The surface we are looking at belongs to a bacterial ABM domain-containing protein. It spans several strands, the neighbouring helices and the loops around them, and the binder covering it was a nanobody.

Here is the target: MPYIAMNNFQVSADQAEQFEERWRKRRSFLQDVPEFEHFQLLRGDEQEGIVHYVSHSTWASKDAFIDWTHSDSFVQAHRGDPIPKGMLQGHPQLECFDVVHIAD

And here is the starting nanobody: QVQLQESGGGLVQAGGSLRLSCAASGSNTIIFAMGWYRQAPGKEREFVAGITNIGSTDYADSVKGRFTISRDNAKNTVYLQMNSLKPEDTAVYYCAVSNDPDFYVDLDDEDDFQYWGQGTQVTVSS

The predicted pose of the binder on its target:
């Protein structure tokens, strides 16, 4: 079954553009990862100075996602600049799902 | 959505051993990093040991050679084997985990860990 990982971020609105720019720099490593299918960074509406973002990735299976998290590619992709203090409100929240139905 | 349950703390004589355990539960418990921090009375919380999902480890200099971190991925459990305990090891020990697949970095930076246990007391008497 295809598998979706959604990581939820609450980003200070005055740093939202900088947050998006960090993602534009980081995504080149995924295109060579086995059984990776698709990535999207999603932006919600601003509420009370906070913008909700979701990093949304699609994988051929749960095992594909887990295998990636155990790979050198994962470690290298996460080696980099820490998120600047104050950019996030709280910590990211990961949600993962099996795709049980697709309507064509 | 992750809950942490620590166990294995207690009172032990100097030179003795303890094994701490921390089990992670809840929804979506894919854990990428696990670690132990400690806080002695009147001191800042400090890094003790950390382990990544690929088995890479890091240790505070004060515990190298005496403490060993390990994990059981099937149980989402991290362990800290503490040998040759000293009175200076007396502290509350906190388990910490990260399940962030996007911005995981530094085992010895407490700000990189999203979920924390309530702590377990370790007391080493002389």
């Amino acid at each position: 079954m295809p598998y979706i990982a959604m990581n939820n971020f609450q980003v200070s609105a005055d740093q939202a553009e900088q947050f998006e720019e960090r993602w534009r720099k980081r995504r080149s490593f995924l295109q060579d990862v086995p059984e990776f299918e698709h990535f999207q960074l999603l932006r919600g509406d601003e509420q009370e100075g906070i913008v909700h973002y979701v990093s949304h990735s699609t994988w051929a299976s749960k095992d594909a996602f887990i295998d990636w998290t155990h790979s050198d590619s994962f470690v290298q992709a996460h080696r980099g600049d820490p998120i600047p203090k104050g950019m996030l409100q709280g910590h990211p929240q990961l949600e993962c799902f099996d795709v049980v139905h697709i309507a064509d | 959505q992750v809950q942490l349950q620590e166990s294995g703390g207690g009172l032990v004589q100097a030179g003795g051993s303890l094994r701490l355990s921390c089990a992670a539960s809840g929804s979506n418990t894919i854990i990428f990093a696990m670690g132990w921090y400690r806080q002695a009375p009147g001191k800042e919380r400090e890094f003790v040991a950390g382990i990544t999902n690929i088995g890479s480890t890091d240790y505070a200099d004060s515990v190298k050679g005496r403490f060993t971190i390990s994990r059981d991925n099937a149980k989402n459990t991290v362990y800290l084997q503490m040998n040759s305990l000293k009175p200076e090891d007396t502290a509350v020990y906190y388990c910490a985990v990260s399940n962030d697949p996007d911005f995981y970095v530094d085992l010895d930076d407490e700000d990189d860990f999203q979920y924390w246990g309530q702590g377990t007391q370790v007391t080493v008497s002389s």

All structures and effects were computed, and none came from experiment. Numbering runs sequentially along each chain, with no antibody scheme.

At the start, the nanobody's CDR1 and CDR2 loops lay mainly against the target's helical stretch from Phe65 to Val75, while CDR3 reached the strands around target Asn7 and Leu94. Every change was made in the binder.

## Round 1: CDR2 and CDR3

Asn53→Arg, Asp100→Tyr, Pro101→Ile and Asp102→Thr together seemed strongly unfavorable to predicted binding. No reliable pose emerged. Both aspartates had hydrogen-bonded to target Asn7, so replacing them may have removed an anchor. The starting design stayed.

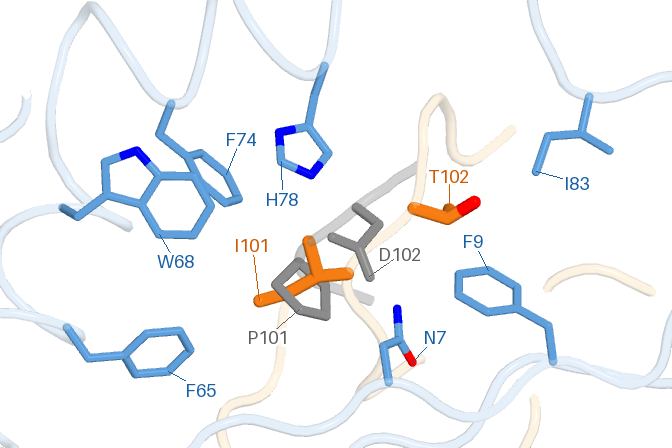
Pro101→Ile and Asp102→Thr near target Asn7, Phe9 and Phe65, with old side chains gray, new ones orange and target residues blue. Dashes in these pictures mark polar contacts in a single prediction; the text counts only contacts that most of the models share.

## Round 2: Positions 53 and 101

Introducing Asn53→Ser and Pro101→Ile increased predicted affinity, and both were kept. Ser53 preserved a hydrogen bond to the target's Thr69 backbone, and neighbouring Ile54 gained contact with target Ser71. Ile101 touched target Asn7, Phe65 and Leu94 as proline had, perhaps filling that largely hydrophobic pocket better.

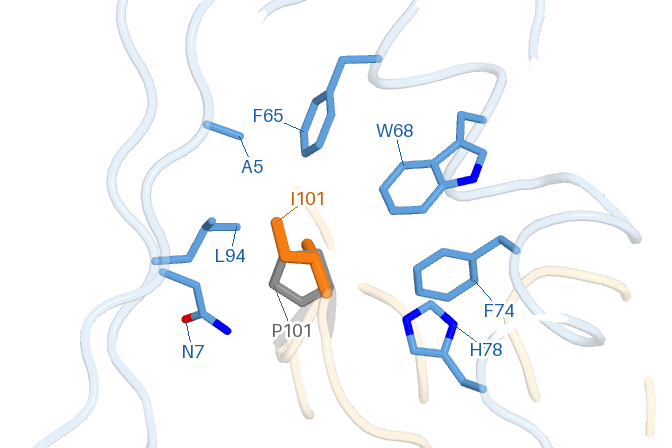
Pro101→Ile among target Asn7, Phe65 and Leu94.

## Round 3: Further along CDR3

Per the model, Asp109→Pro with Tyr115→Phe probably did not alter affinity, and neither was kept. A salt bridge to target Lys85 vanished, while position 115 still only grazed target Gln93. The pose shifted, and new CDR1 contacts may have offset the losses.

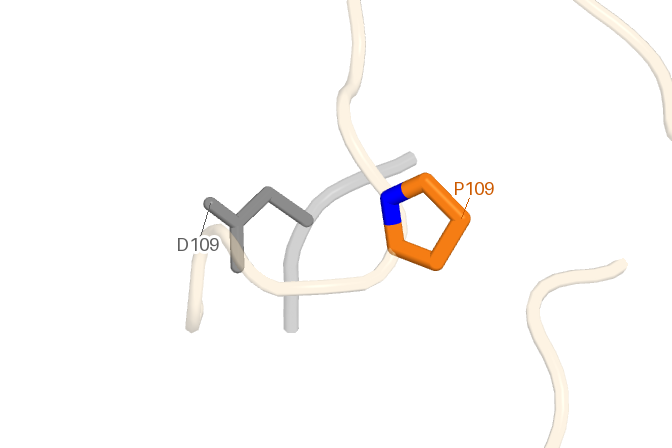
Asp109→Pro, with the old binder laid onto the new pose and no target residue close enough to draw.

## Round 4: Positions 28 and 101

Asn28→Leu and Ile101→Pro, placed in the best design so far, appeared unfavorable to modelled binding and were dropped. Proline kept isoleucine's partners. Leu28 still touched target Leu94, but its side chain could not hydrogen-bond to that backbone as asparagine had, which may have contributed.

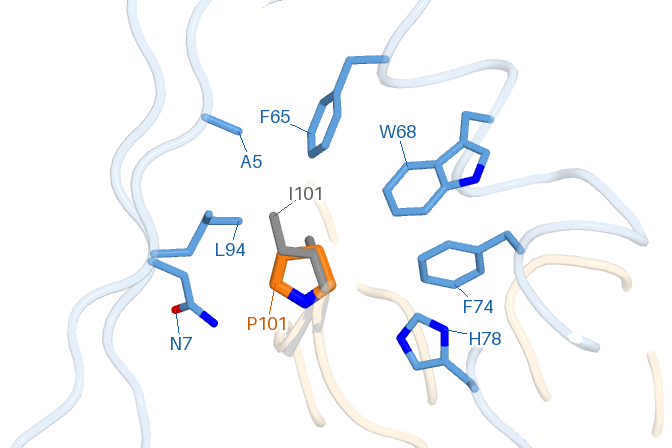
Ile101→Pro among target Asn7, Phe65 and Leu94.

## Round 5: Positions 31 and 53

Bringing in Ile31→Met and Ser53→Leu decreased predicted affinity, so neither stayed. Met31 lost a faint touch on target His70. Leu53 rested against target Thr69 and His70 but had no hydroxyl for the backbone hydrogen bond, a plausible cost.

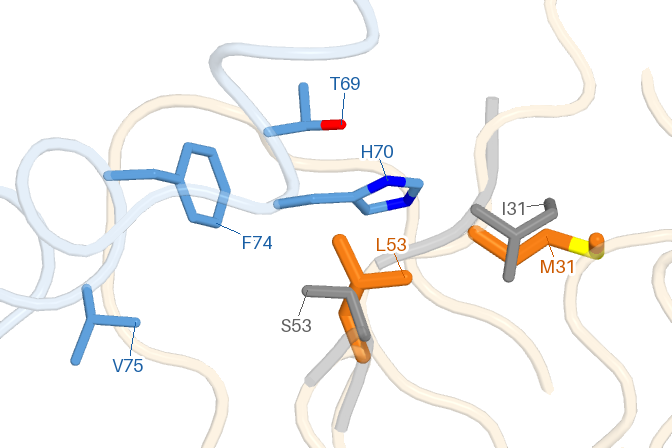
Ser53→Leu and Ile31→Met near target Thr69 and His70.

## Round 6: Two isoleucines

According to the model, Ile54→Leu with Ile101→Gln probably lowered affinity sharply, and the pair was discarded. There was no dependable pose to inspect, though glutamine's polar amide may have been ill suited to lying between target Phe65 and Leu94.

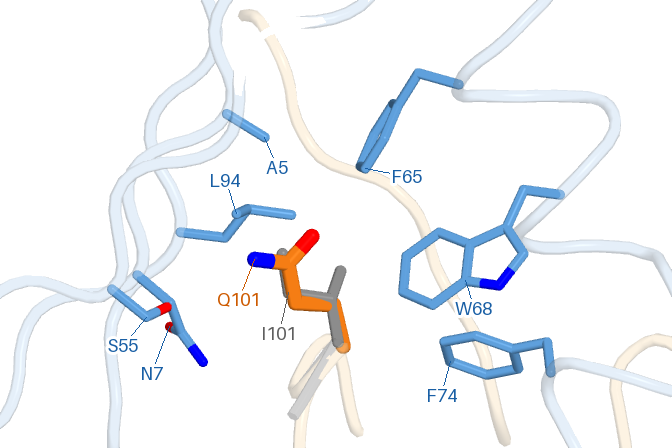
Ile101→Gln near target Asn7, Phe65 and Leu94.

## Round 7: CDR1 and CDR2

Ile30→Leu, Ile31→Val, Met34→Phe and Thr52→Asn seemed favorable to predicted binding, and all were carried forward. Leu30 exchanged target Phe65 for Cys96 while keeping Ile66 and Leu94, so its different branching may have suited the strand. Asn52 just brushed target Val75, and Val31 and Phe34 made no lasting contact. No single change could be credited.

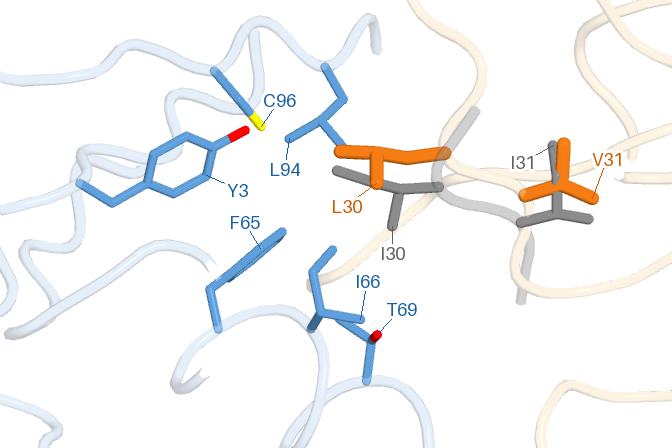
Ile30→Leu and Ile31→Val near target Ile66, Leu94 and Cys96.

## Round 8: Positions 30 and 102

Introducing Leu30→Pro and Asp102→Thr greatly decreased computed affinity, and both were dropped. Pro30 let go of target Leu94 and Cys96. Thr102 still hydrogen-bonded to target Asn7 but lost the bonds to Ser55, Arg26 and His78, suggesting that a hydroxyl could not sustain the network built around aspartate.

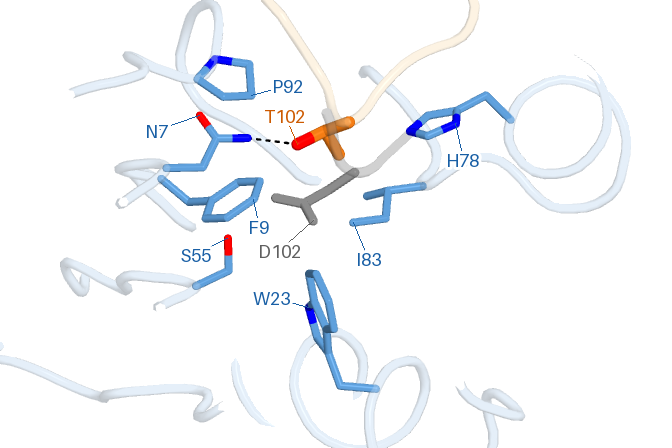
Asp102→Thr among target Asn7, Ser55 and His78.

## Round 9: Across the three loops

In the model, Phe32→Tyr, Asn52→Asp, Ile101→Arg and Phe113→Ser probably cut affinity steeply, and none was kept. The binder could not be placed with confidence. Ile101 had been nestled among target Phe65, Trp68, Phe74 and Leu94, where a long, charged arginine would presumably be costly to bury.

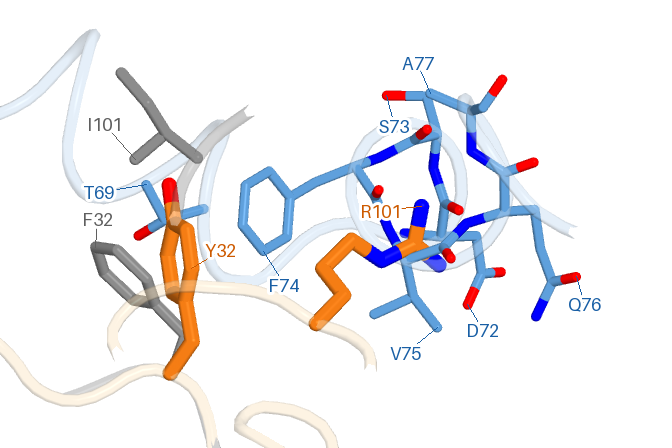
Ile101→Arg and Phe32→Tyr, with the variant laid onto the earlier pose, near target Thr69, Phe74 and Val75.

## Round 10: Two charges

Thr29→Asp and Phe103→Lys appeared favorable to modelled binding and joined the best design so far. Position 29 had no stable contact before or after. Lys103 gave up packing against target Phe9, Phe19, Trp23 and Ile83, and merely skimmed Ala77 and His78. Binder Tyr104 gained target Val75, while binder Asp111 lost its salt bridge to target Lys85. These contacts did not explain the gain.

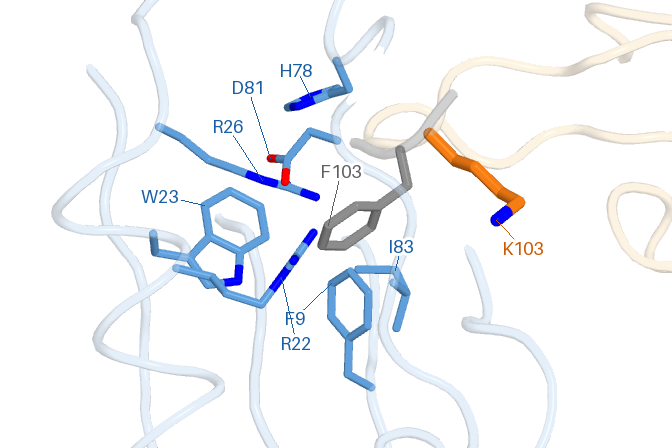
Phe103→Lys near target Phe9, Trp23, His78 and Ile83.

## Round 11: Positions 30 and 53

Putting Leu30→Ile and Ser53→His into the binder decreased predicted affinity greatly, so neither stayed. Ile30 traded target Cys96 for Phe65. His53 kept the bond to target Thr69 and reached Phe74, but binder Asn52 and Ile54 both lost target Val75, as though the ring had pushed CDR2 aside.

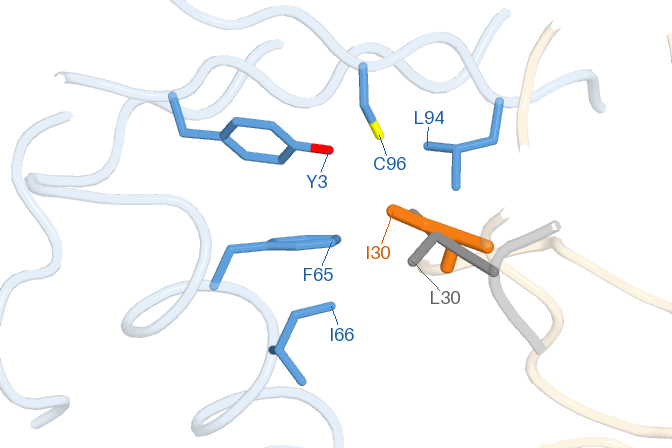
Leu30→Ile near target Phe65, Leu94 and Cys96.

## Round 12: Positions 53 and 113

Per the model, Ser53→His with Phe113→Trp probably lowered affinity by a wide margin, and both were discarded. Trp113 retained the backbone bond to target His91. Once again binder Asn52 lost target Val75 and binder Ile54 lost target Ser71, strengthening the suspicion that histidine crowded its neighbours.

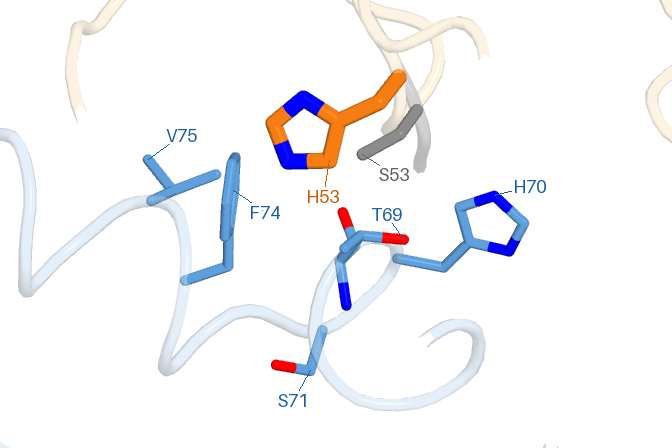
Ser53→His beside target Thr69, His70 and Phe74.

## Round 13: Neighbours in CDR3

Asp100→Thr and Ile101→Ala seemed highly unfavorable to predicted binding and were set aside. No trustworthy pose remained. Asp100 had hydrogen-bonded to target Asn7, and alanine would likely have left much of isoleucine's pocket empty.

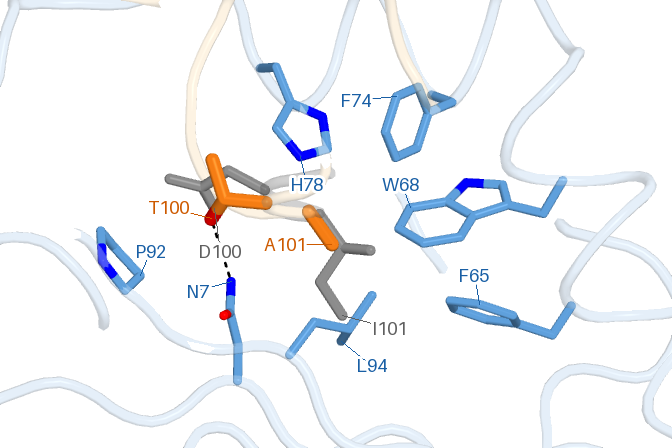
Ile101→Ala and Asp100→Thr near target Asn7, Phe65 and Pro92.

## Round 14: Two pairs of positions

Introducing Asn52→Lys, Ser53→Arg, Asp102→Gly and Tyr104→Leu sharply decreased expected affinity, and none was retained. With the pose uncertain, we can only infer why. Glycine had no side chain to bond with target Asn7 and Ser55, and two long, positive residues may have crowded the target's helical stretch.

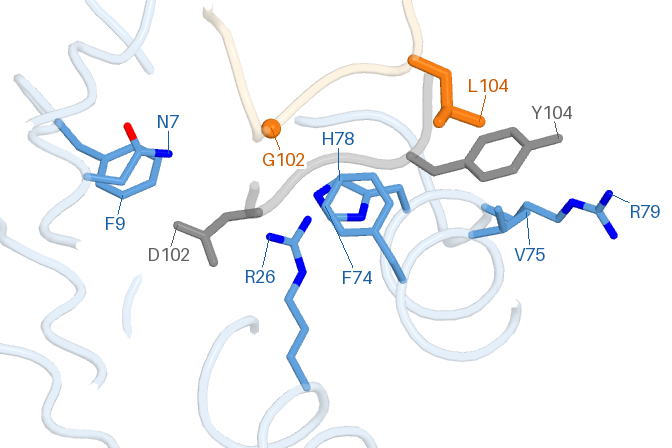
Asp102→Gly and Tyr104→Leu near target Asn7, Val75 and Arg79.

## Round 15: Two aromatic rings

By the model's account, Ile101→Tyr with Gln114→Phe probably weakened affinity greatly, and the pair was dropped. Tyr101 added hydrogen bonds to the target backbone at Ala5, Met6 and Asn7. However, Phe114 lost glutamine's bond to target Pro92, and binder Phe113 lost its bond to target His91. Those losses, or strain from the larger ring at 101, may have outweighed the gains.

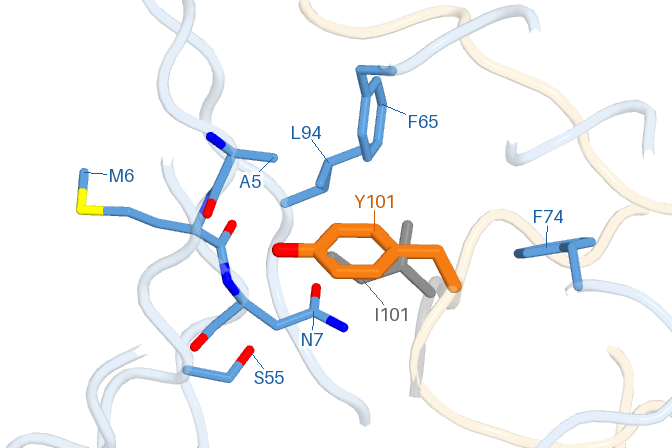
Ile101→Tyr among target Ala5, Met6, Asn7 and Phe65.

## Round 16: CDR1 and CDR3

Asn28→Tyr, Asp102→Tyr, Lys103→Thr and Phe113→Tyr appeared very unfavorable to computed binding and went no further. The model found no convincing pose. Bulky rings had replaced the short side chains that hydrogen-bonded to target Leu94, Asn7 and Ser55, possibly loosening both loops.

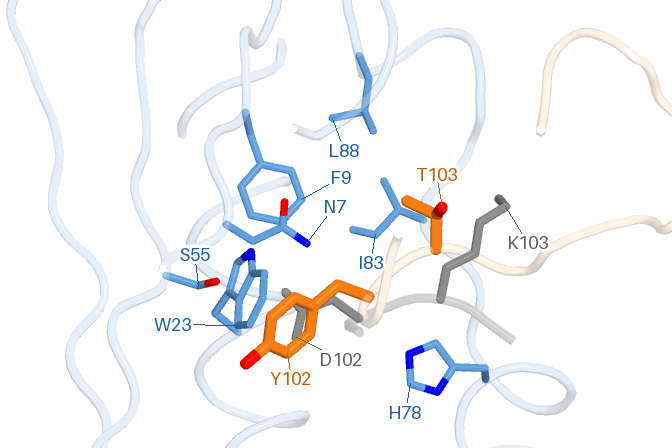
Asp102→Tyr and Lys103→Thr near target Asn7, Trp23 and Ser55.

## Round 17: Positions 102 and 115

Bringing in Asp102→Glu and Tyr115→Arg decreased predicted affinity steeply, so neither stayed. Glu102 formed a salt bridge with target Arg26 but lost the bonds to Asn7 and Ser55, suggesting that length mattered even with the charge preserved. Binder Asp100 also lost its bond to target Asn7, and Arg115 left target Gln93.

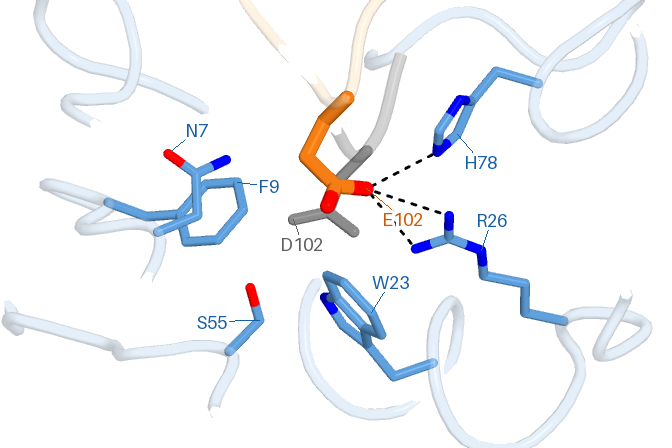
Asp102→Glu among target Asn7, Arg26 and Ser55.

## Round 18: Methionine and tryptophan

Per the model, Leu30→Met with Asp102→Trp probably lowered affinity a great deal, and both were rejected. Each touched more of the target, with Trp102 reaching Phe39 and Trp68. Yet the hydrogen bond from 102 to target Asn7 disappeared, as did those from binder Phe113 and Gln114 to target His91 and Pro92. The extra bulk may have displaced CDR3.

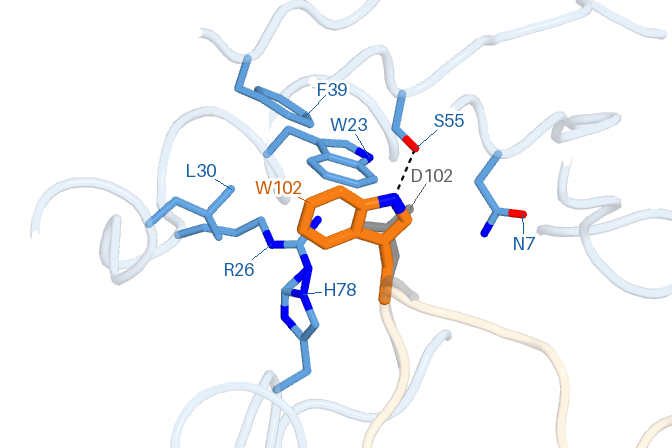
Asp102→Trp among target Asn7, Trp23, Phe39 and Ser55.

## What this target wants

The best design overall came from round 10, with a confidently modelled interface and far better predicted binding than the start. It carried Thr29→Asp, Ile30→Leu, Ile31→Val, Met34→Phe, Thr52→Asn, Asn53→Ser, Pro101→Ile and Phe103→Lys.

Here is its sequence: QVQLQESGGGLVQAGGSLRLSCAASGSNDLVFAFGWYRQAPGKEREFVAGINSIGSTDYADSVKGRFTISRDNAKNTVYLQMNSLKPEDTAVYYCAVSNDIDKYVDLDDEDDFQYWGQGTQVTVSS

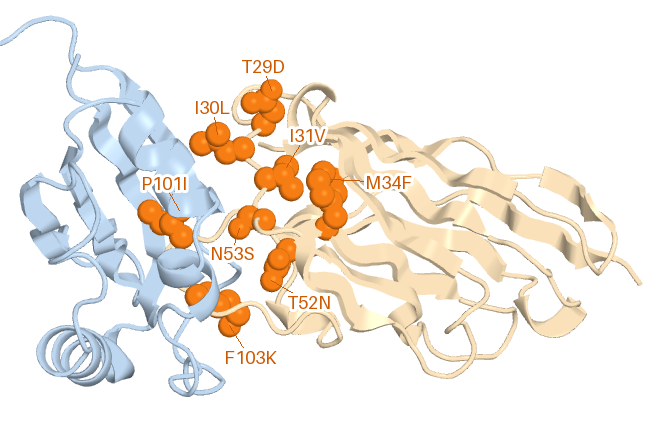
The whole final complex, with the target pale blue, the binder pale orange and side chains that differ from the start as orange spheres.

Because the changes came in groups, the lessons for single positions are inferences. At the centre, the predictions favored binder Asp100 and Asp102 hydrogen-bonding to target Asn7, with Asp102 also reaching target Ser55. Between them they favored a medium-sized hydrophobic residue, Ile101, in the target's pocket of Phe65, Trp68, Phe74 and Leu94.

Along the target's helical stretch, they favored a small hydrogen-bonding serine at binder position 53, supported by hydrophobic Phe32 and Ile54. Along target His91 to Cys96, they favored binder Leu30 for packing, with Asn28, Gln114, Tyr115 and the backbone of Phe113 supplying hydrogen bonds. An aromatic ring at binder position 103 was dispensable.

The predictions went against bulk at binder position 53, against tiny, polar or charged side chains at 101, and against every replacement tried at 102. They favored keeping the existing hydrogen bonds over adding larger side chains that simply touched more of the target.